Antibody Fv design against a carrier domain-containing protein from Inquilinus limosus

The starting design is an antibody Fv, a VH and VL pair, modelled against a largely helical site on a carrier domain-containing protein from Inquilinus limosus. All structures here, and every verdict on whether a mutation helps, harms or leaves binding alone, come from computation rather than measurement.

Target sequence: MSMSTPTKEQIQATAGGLLANLLGVEAKDIDPHASLFGGGFNSILAVQLAAQLTETLGFDVRPDVVLRSDSLDGLSAALAAQA

Starting design: VH: EVQLQESGPSLVKPSQTLSLTCSVTGDSVTSDYWSWIRKFPGNKLEYMGYISPTGSTSYHPSLKSRISITRDTSKNQYYLQLNSVTTEDTATYYCASEGEYVWGAGTTVTVSS VL: DIVLTQSPATLSVTPGDSVSLSCRASQSISILLHWYQQKSHESPRLLIKYASKLESGIPSRFSGSGSGTDFTLSINSVETEDFGMYFCQQVVKDPYTFGGGTKLEIK

In silico complex, binder last:
Amino acid sequence: MSMSTPTKEQIQATAGGLLANLLGVEAKDIDPHASLFGGGFNSILAVQLAAQLTETLGFDVRPDVVLRSDSLDGLSAALAAQA
Amino acid sequence: EVQLQESGPSLVKPSQTLSLTCSVTGDSVTSDYWSWIRKFPGNKLEYMGYISPTGSTSYHPSLKSRISITRDTSKNQYYLQLNSVTTEDTATYYCASEGEYVWGAGTTVTVSS
Amino acid sequence: DIVLTQSPATLSVTPGDSVSLSCRASQSISILLHWYQQKSHESPRLLIKYASKLESGIPSRFSGSGSGTDFTLSINSVETEDFGMYFCQQVVKDPYTFGGGTKLEIK
Repeated sequence: MSMSTPTKEQIQATAGGLLANLLGVEAKDIDPHASLFGGGFNSILAVQLAAQLTETLGFDVRPDVVLRSDSLDGLSAALAAQA
Repeated sequence: EVQLQESGPSLVKPSQTLSLTCSVTGDSVTSDYWSWIRKFPGNKLEYMGYISPTGSTSYHPSLKSRISITRDTSKNQYYLQLNSVTTEDTATYYCASEGEYVWGAGTTVTVSS
Repeated sequence: DIVLTQSPATLSVTPGDSVSLSCRASQSISILLHWYQQKSHESPRLLIKYASKLESGIPSRFSGSGSGTDFTLSINSVETEDFGMYFCQQVVKDPYTFGGGTKLEIK
């Protein structure tokens, strides 16, 4: 099993897909630089996204990291730096 | 096991800058969110701000005009600077790892003329 | 800022009693609340994260419950080493805030 460190780009693709599903939109419609919190995203969804990211990426993703991220791009950068 | 240790002066005069160092061992200063938290006389805790894994910062709004949190990755340290202190800044100052929930032992700073 | 109100301010008990400490948030914080213990001359120690997840190494007599705005820390059969200060912390929105604390003291 390869547990190689995911790149920011791999994290962003994964997180974008999960976020789109949680928001009920298409992944292509998520601007990675737009504010996460302007489109119905809230703390309940942040907990859910963090749990799904943890399961999918195989490392602990905390809800507080999600909540502090201004955008999908920022979230992906923060998670990549922690890896 | 991550460990954190605060260092700096215990006495600072009003209007001066308070400068503290947090030395981090057991983890990289780029691998977590690192915060400064202070406890006033009377046991009130105040979250002062943090530095993120990417080096970005966030500060308590009441401190934003006079606080700075920085890091030195080569020394594995991060720093607090608090400008223009008054006696109301007298507190025990803690650095903390947000991912490991570990706090330093704390350093008591008195602001007095 | 999200205000956390802890009650009671002081709780005097005899070892062996079971107790509950309250933390109430000024707005919903989901489960994004941590509980810390601070004994005299020590740094804070995490007990419970995310309202109900017991931290590794913390005795099972500690438990947490609640979501939204009302949270409880319970200690089943208080031991002498449990006396000290207890703080809740919200981690939903910067600046993170702490409750005013509950002092658990011997009766």

Numbering is sequential along each chain and follows no antibody scheme. Binder residues are labelled VH or VL; the others belong to the target.

In the starting model, target Arg68 forms salt bridges with VH Glu98 and VL Asp94, hydrogen bonds with VH Tyr47 and VL Tyr96, and lies against VH Tyr33, VH Tyr50 and VL Tyr96. Along the same target helix, VH Tyr33 covers Val65, VL Leu32 and VL Tyr50 meet Pro63, and VL Tyr50 hydrogen bonds to Asp64, which also sits near the like charge of VH Glu98. VH Asp32 pairs with Arg62 in a target loop. VH Pro53 and VH Thr54 rest against the target's last helix, at Ala77, Ala81 and Gln82. This design is the first running best.

Candidate 1. VH Tyr33Trp + VL Leu32Ile + VL Val92Met is predicted to be strongly deleterious. In the running best, VH Tyr33 in CDR-H1 covers Val65 and Arg68, VL Leu32 in CDR-L1 meets Pro63, and VL Val92 in CDR-L3 grazes Ser43 and Leu67. The variant cannot be placed reliably on the target. A larger ring or altered branching may spoil a close fit, but the three effects cannot be separated.

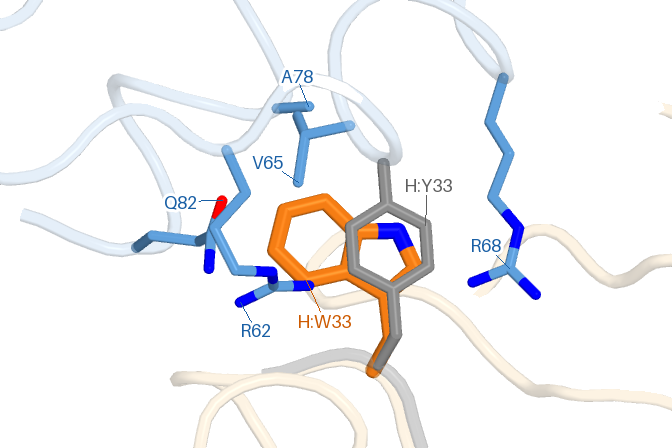
VH Tyr33Trp overlaid on the earlier pose near Val65, Arg68 and Gln82, with the old side chain gray, the new one orange and target residues blue. In every panel, a dashed line is a polar contact in that particular model; the text goes by what most predictions agree on, which may be fewer bonds.

Candidate 2. With VH Ser31Gly + VH Tyr50Leu, the modelled interface deteriorates sharply, and no dependable pose emerges. VH Ser31 only brushes Ala81 and Gln82, whereas VH Tyr50 in CDR-H2 lies against Arg68. Leucine offers an arginine neither an aromatic face nor a polar partner, which makes it the likelier cause, though the glycine may contribute.

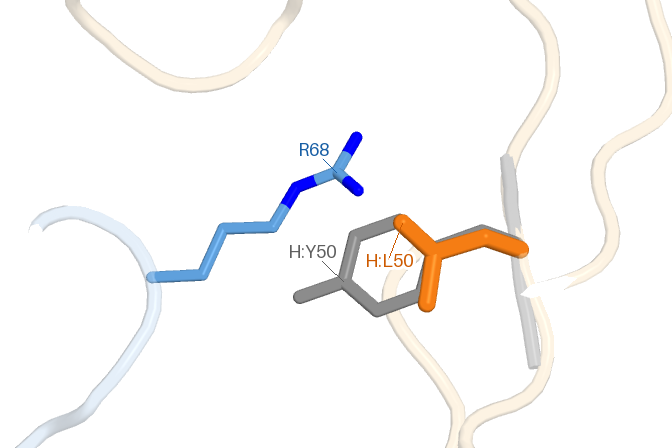
VH Tyr50Leu overlaid on the earlier pose beside target Arg68.

Candidate 3. VL Glu55Leu + VL Val92Ile outperforms the starting design in silico. VL Ile92 settles against Ser43, which valine only grazed, and VL Leu32 gains contact with Leu67. Isoleucine keeps valine's branching and adds a carbon, plausibly filling a small gap. VL position 55 in CDR-L2 makes no consistent target contact with either residue, but an indirect contribution remains possible. Both mutations are carried forward in the new running best.

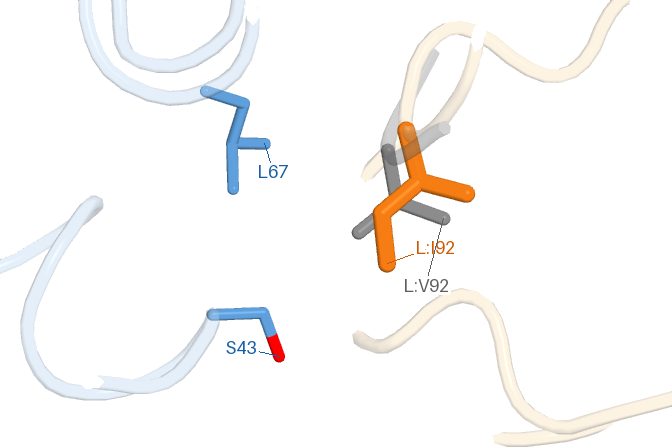
VL Val92Ile with target Ser43 and Leu67.

Candidate 4. VL Tyr96Trp is computed to be highly unfavorable. This CDR-L3 tyrosine both lies against Arg68 and hydrogen bonds to it, and with tryptophan the complex can no longer be modelled with confidence. The indole is bulkier and lacks the hydroxyl, so aromatic character alone appears insufficient here.

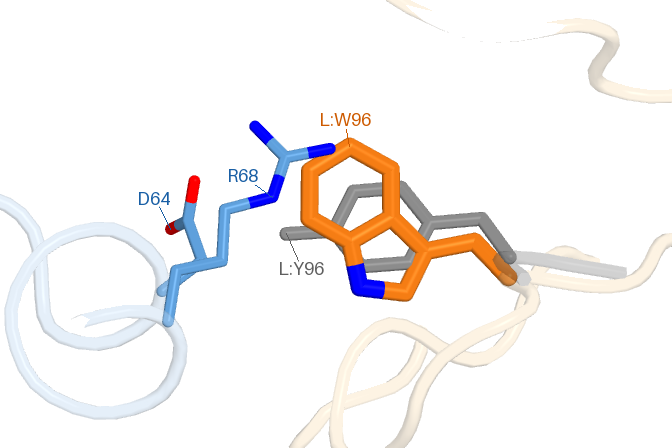
VL Tyr96Trp overlaid on the earlier pose near target Asp64 and Arg68.

Candidate 5. VH Ser31Ala + VL Asp94Ser + VL Tyr96Phe underperforms the running best by a wide margin in silico. The two CDR-L3 mutations remove a carboxylate and a hydroxyl that both engage Arg68, while the VH mutation alters a marginal contact with Ala81 and Gln82. The pose becomes uncertain, probably because the arginine loses polar partners.

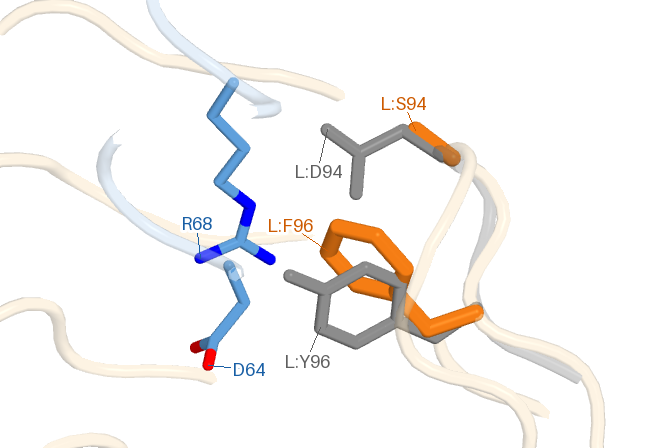
VL Tyr96Phe and VL Asp94Ser overlaid on the earlier pose near target Asp64 and Arg68.

Candidate 6. VH Ser31Lys + VH Pro53Tyr + VL Asp94Ser is predicted to be markedly deleterious. Where VH Pro53 met Gln82, the tyrosine spreads over Ala77, Ala78 and Ala81 and hydrogen bonds to the backbone of Gly74 and Ala78. VH Lys31 stays as peripheral as the serine. However, VL Ser94 gives up the salt bridge to Arg68, VH Tyr47 loses its hydrogen bond to that residue, and VH Thr54 leaves Ala77. New contacts on the last helix seem not to repay these losses.

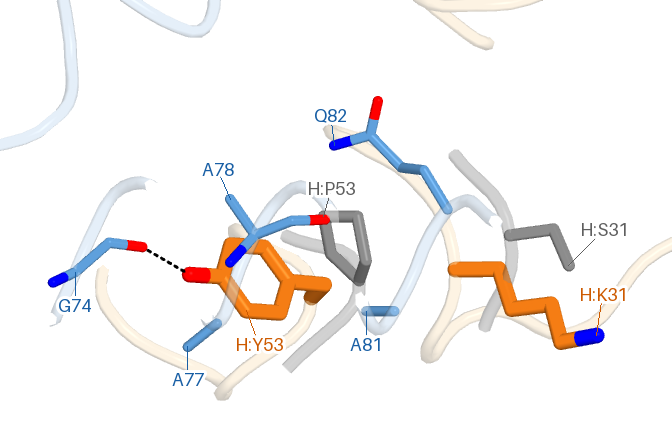
VH Pro53Tyr and VH Ser31Lys with target Gly74, Ala77, Ala78, Ala81 and Gln82.

Candidate 7. VH Tyr50Asp is predicted to be neutral. The ring's contact with Arg68 becomes a salt bridge, VL Val91 closes on Asp64, and the hydrogen bond from VH Tyr47 to Arg68 disappears. Charge pairing appears to compensate for the lost ring without surpassing it, and the running best keeps its tyrosine.

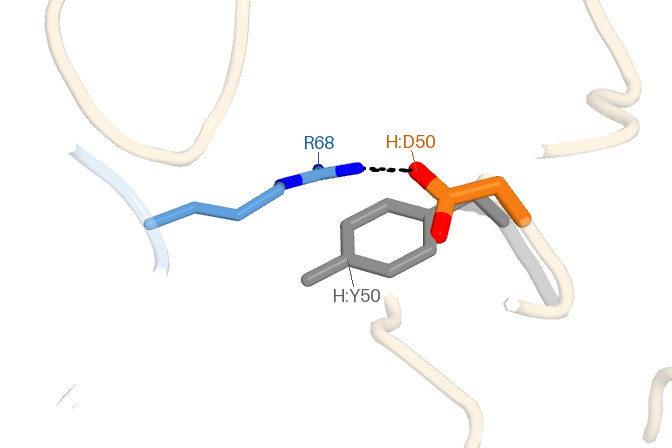
VH Tyr50Asp beside target Arg68.

Candidate 8. VL Ser30Glu + VL Ile92Val + VL Tyr96Leu is computed to be very unfavorable, and the Fv adopts a different pose. VL position 30 in CDR-L1 moves from the edge of Ser43 to Asp64, where the glutamate hydrogen bonds to the backbone but faces a like charge. VL Val92 only skims Val47, and VL Leu96 meets Ile44 instead of Arg68. Loss of the tyrosine may drive the shift, although no mutation is isolated here.

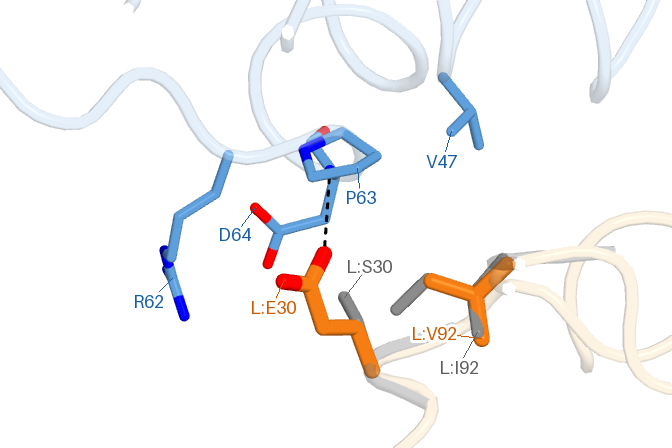
VL Ser30Glu and VL Ile92Val near target Val47, Arg62, Pro63 and Asp64, with the old binder overlaid on the new pose.

Candidate 9. VL Tyr96Phe on its own makes the modelled interface deteriorate. The pose changes, with the ring now against Ile44 rather than Arg68. Since only a hydroxyl is removed, its hydrogen bond to Arg68 likely helps hold the Fv in register. Candidate 5 fares worse still, suggesting an added cost from one or both of its other mutations.

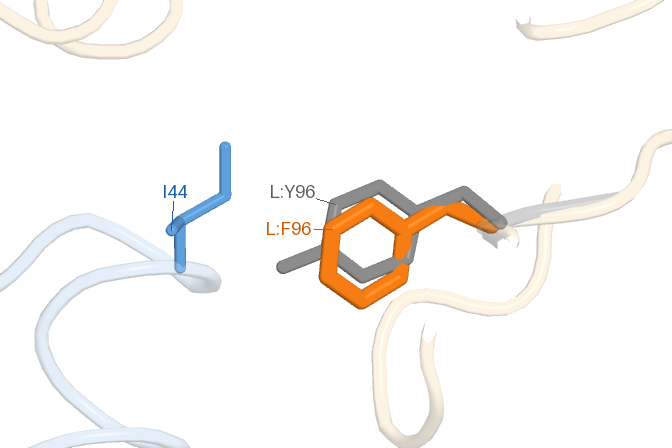
VL Tyr96Phe by target Ile44, with the old binder overlaid on the new pose.

Candidate 10. VH Tyr50Asp + VL Val91Gly falls far below the running best in silico. As in candidate 7, the aspartate pairs with Arg68 and the VH Tyr47 hydrogen bond is lost. Because that mutation alone is neutral, the damage points to VL Gly91, at least in this combination. Valine lightly touches Asp64 and Leu67, while glycine keeps only a trace of the Leu67 contact and may leave a cavity or loosen CDR-L3.

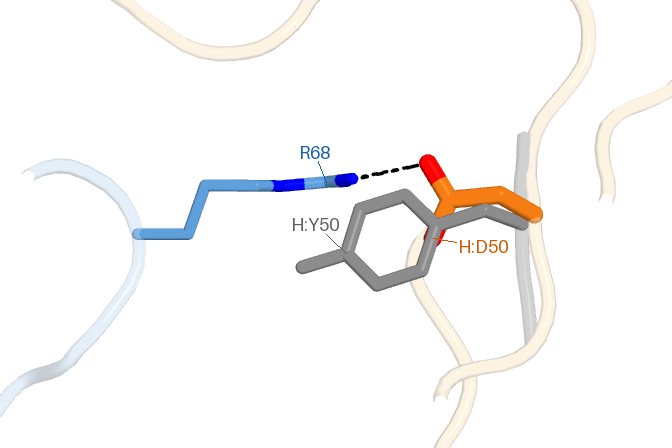
VH Tyr50Asp with target Arg68.

Candidate 11. For VH Tyr101Gly + VL Ile31Tyr + VL Tyr96Trp, the computed result is strongly unfavorable, with no trustworthy pose. VH Tyr101 in CDR-H3 and VL Ile31 in CDR-L1 have only glancing contacts, with Arg62 and Val47 respectively. VL Tyr96Trp disrupts the model by itself in candidate 4, so little can be learned about its companions.

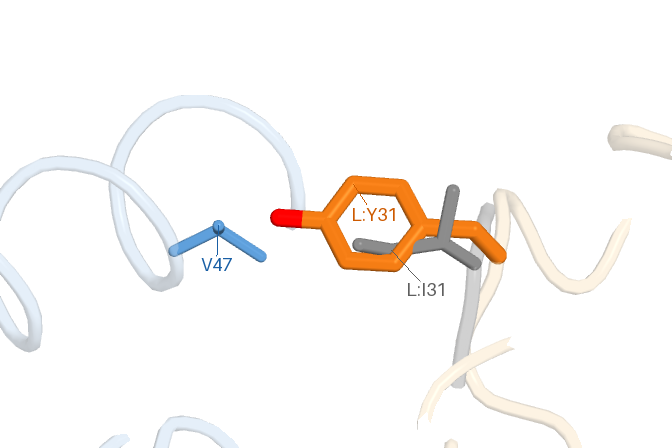
VL Ile31Tyr overlaid on the earlier pose near target Val47.

Candidate 12. With VL Ser30Leu, the modelled interface improves. Serine hardly reaches Ser43, whereas leucine rests against both Ser43 and Ile44. VL Val91 also gains contact with Asp64, and VL Ile92 with Leu67. The longer nonpolar side chain probably helps by covering the hydrophobic surface of Ile44. This becomes the running best.

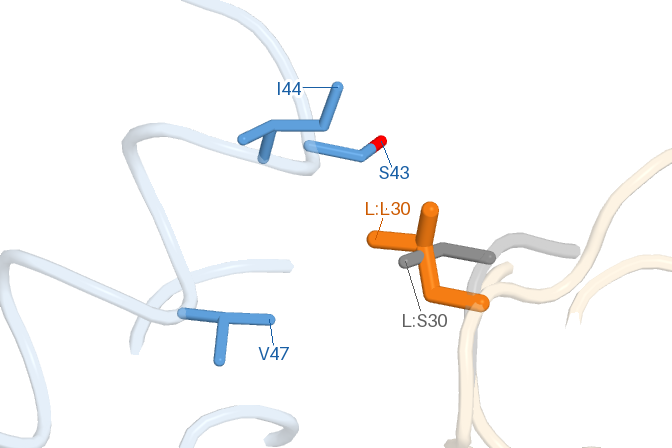
VL Ser30Leu with target Ser43, Ile44 and Val47.

Candidate 13. VH Tyr50Gly is predicted to be severely deleterious. The ring beside Arg68 is removed with nothing in its place, and the model finds no convincing arrangement. Together with the tolerated aspartate, this suggests that the position needs a side chain able to engage the arginine, through either an aromatic face or a negative charge.

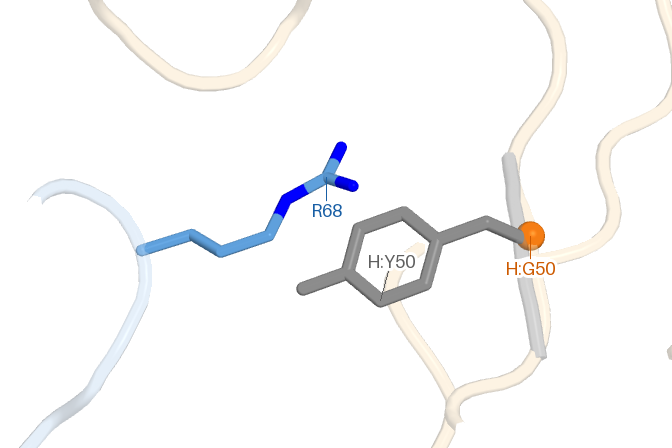
VH Tyr50Gly overlaid on the earlier pose beside target Arg68.

Candidate 14. VH Ser56Lys + VH Ser58Asp + VL Lys93Gln is computed to be favorable. None of the original residues contacts the target consistently, nor do VH Asp58 and VL Gln93. VH Lys56, however, reaches from CDR-H2 to form a salt bridge with Asp70 in a target loop, while VL Ile92 loses its Leu67 contact. The new charge pair is the most visible explanation, though the other mutations could help by making the surroundings of Arg68 less positive. All three enter the running best.

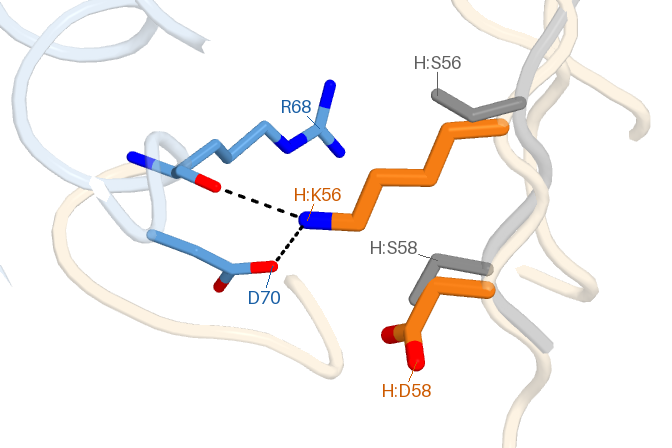
VH Ser56Lys and VH Ser58Asp with target Arg68 and Asp70.

Candidate 15. VL Leu32Asn underperforms drastically in silico. The leucine covers Pro63 and Leu67, and its replacement leaves the pose unresolved. Asparagine is not much smaller, so the likely problem is a polar amide facing nonpolar side chains that cannot satisfy its hydrogen bonds.

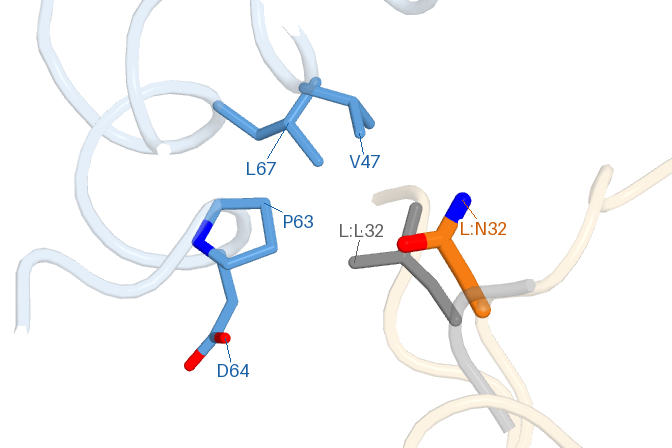
VL Leu32Asn overlaid on the earlier pose near target Val47, Pro63, Asp64 and Leu67.

Candidate 16. VH Tyr50Ser + VL Asp94Glu + VL Tyr96Ile is predicted to be deleterious. VH Ser50 hydrogen bonds to Arg68 in place of the ring contact, but VL Glu94 only brushes the arginine despite keeping the charge, and VL Ile96 makes no lasting target contact. VH Pro53 gains Ala78, while VL Leu32 loses Leu67. A thinner network around Arg68 is the probable cause, though the contacts do not explain why this costs less than VL Tyr96Trp alone.

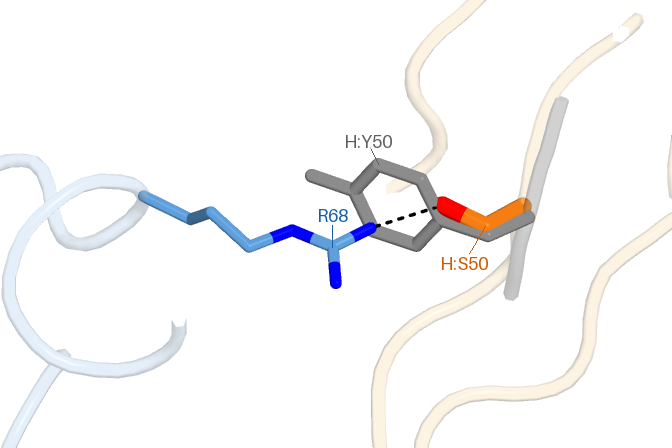
VH Tyr50Ser beside target Arg68.

Candidate 17. Under VH Tyr33Leu, the modelled interface deteriorates greatly. In the running best, this tyrosine spans Val65, Arg68 and Gln82, whereas leucine retains only Arg68. The ring's length and flat shape seem necessary to bridge the two target helices.

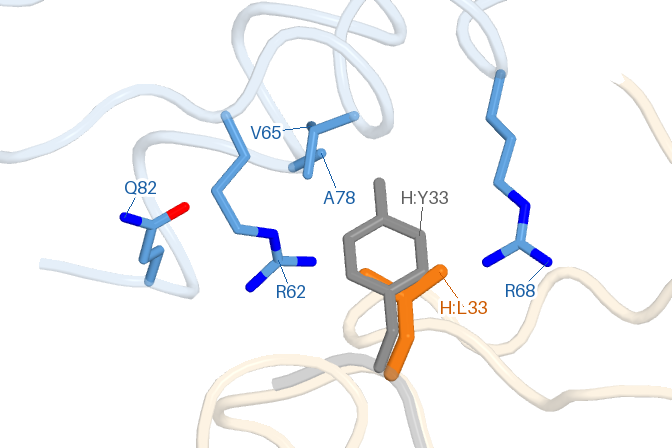
VH Tyr33Leu among target Arg62, Val65, Arg68, Ala78 and Gln82.

Candidate 18. VH Tyr33Gln is computed to be unfavorable, though less so than leucine. Glutamine also gives up the contacts with Val65 and Gln82, but it hydrogen bonds to Arg68. That bond may recover part of what the ring provides, and the running best retains tyrosine.

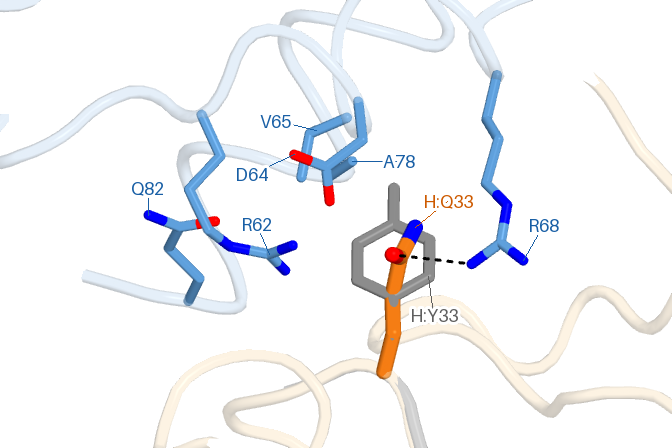
VH Tyr33Gln among target Arg62, Asp64, Val65, Arg68 and Gln82.

The best design overall is candidate 14, which far outperforms the start in silico and has a confidently predicted interface. It carries VH Ser56Lys + VH Ser58Asp + VL Ser30Leu + VL Glu55Leu + VL Val92Ile + VL Lys93Gln.

Final design: VH: EVQLQESGPSLVKPSQTLSLTCSVTGDSVTSDYWSWIRKFPGNKLEYMGYISPTGKTDYHPSLKSRISITRDTSKNQYYLQLNSVTTEDTATYYCASEGEYVWGAGTTVTVSS VL: DIVLTQSPATLSVTPGDSVSLSCRASQSILILLHWYQQKSHESPRLLIKYASKLLSGIPSRFSGSGSGTDFTLSINSVETEDFGMYFCQQVIQDPYTFGGGTKLEIK

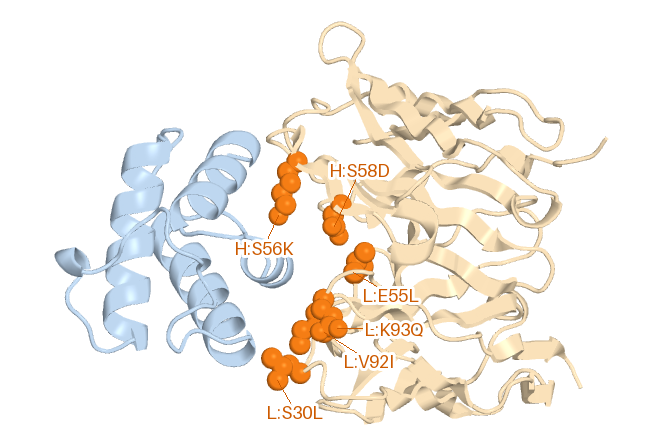
The whole final complex, with the target pale blue, the binder pale orange and side chains that differ from the start as orange spheres.

The predictions favor a binder that surrounds target Arg68 with aromatic rings, hydroxyls and carboxylates. VL Tyr96 and VH Tyr33 outperform their tested single replacements, the former apparently through its hydroxyl and the latter through its reach to Val65 and Gln82. VH position 50 accepts tyrosine or aspartate. VL Asp94 looks worth keeping, although it is only ever changed alongside other residues. VH Tyr47 and VH Glu98 complete this network, and VH Asp32 and VL Tyr50 engage Arg62 and Asp64, but none of these four is varied.

Around that center, the models favor leucine at VL 32 over Pro63 and Leu67, leucine at VL 30 over Ser43 and Ile44, and a retained valine at VL 91. Isoleucine at VL 92 and a lysine at VH 56 facing Asp70 belong to favorable combinations, without individual proof. The predictions argue against glycine at VH 50 or VL 91, a polar amide at VL 32, and any trade of Arg68's partners for contacts at the rim.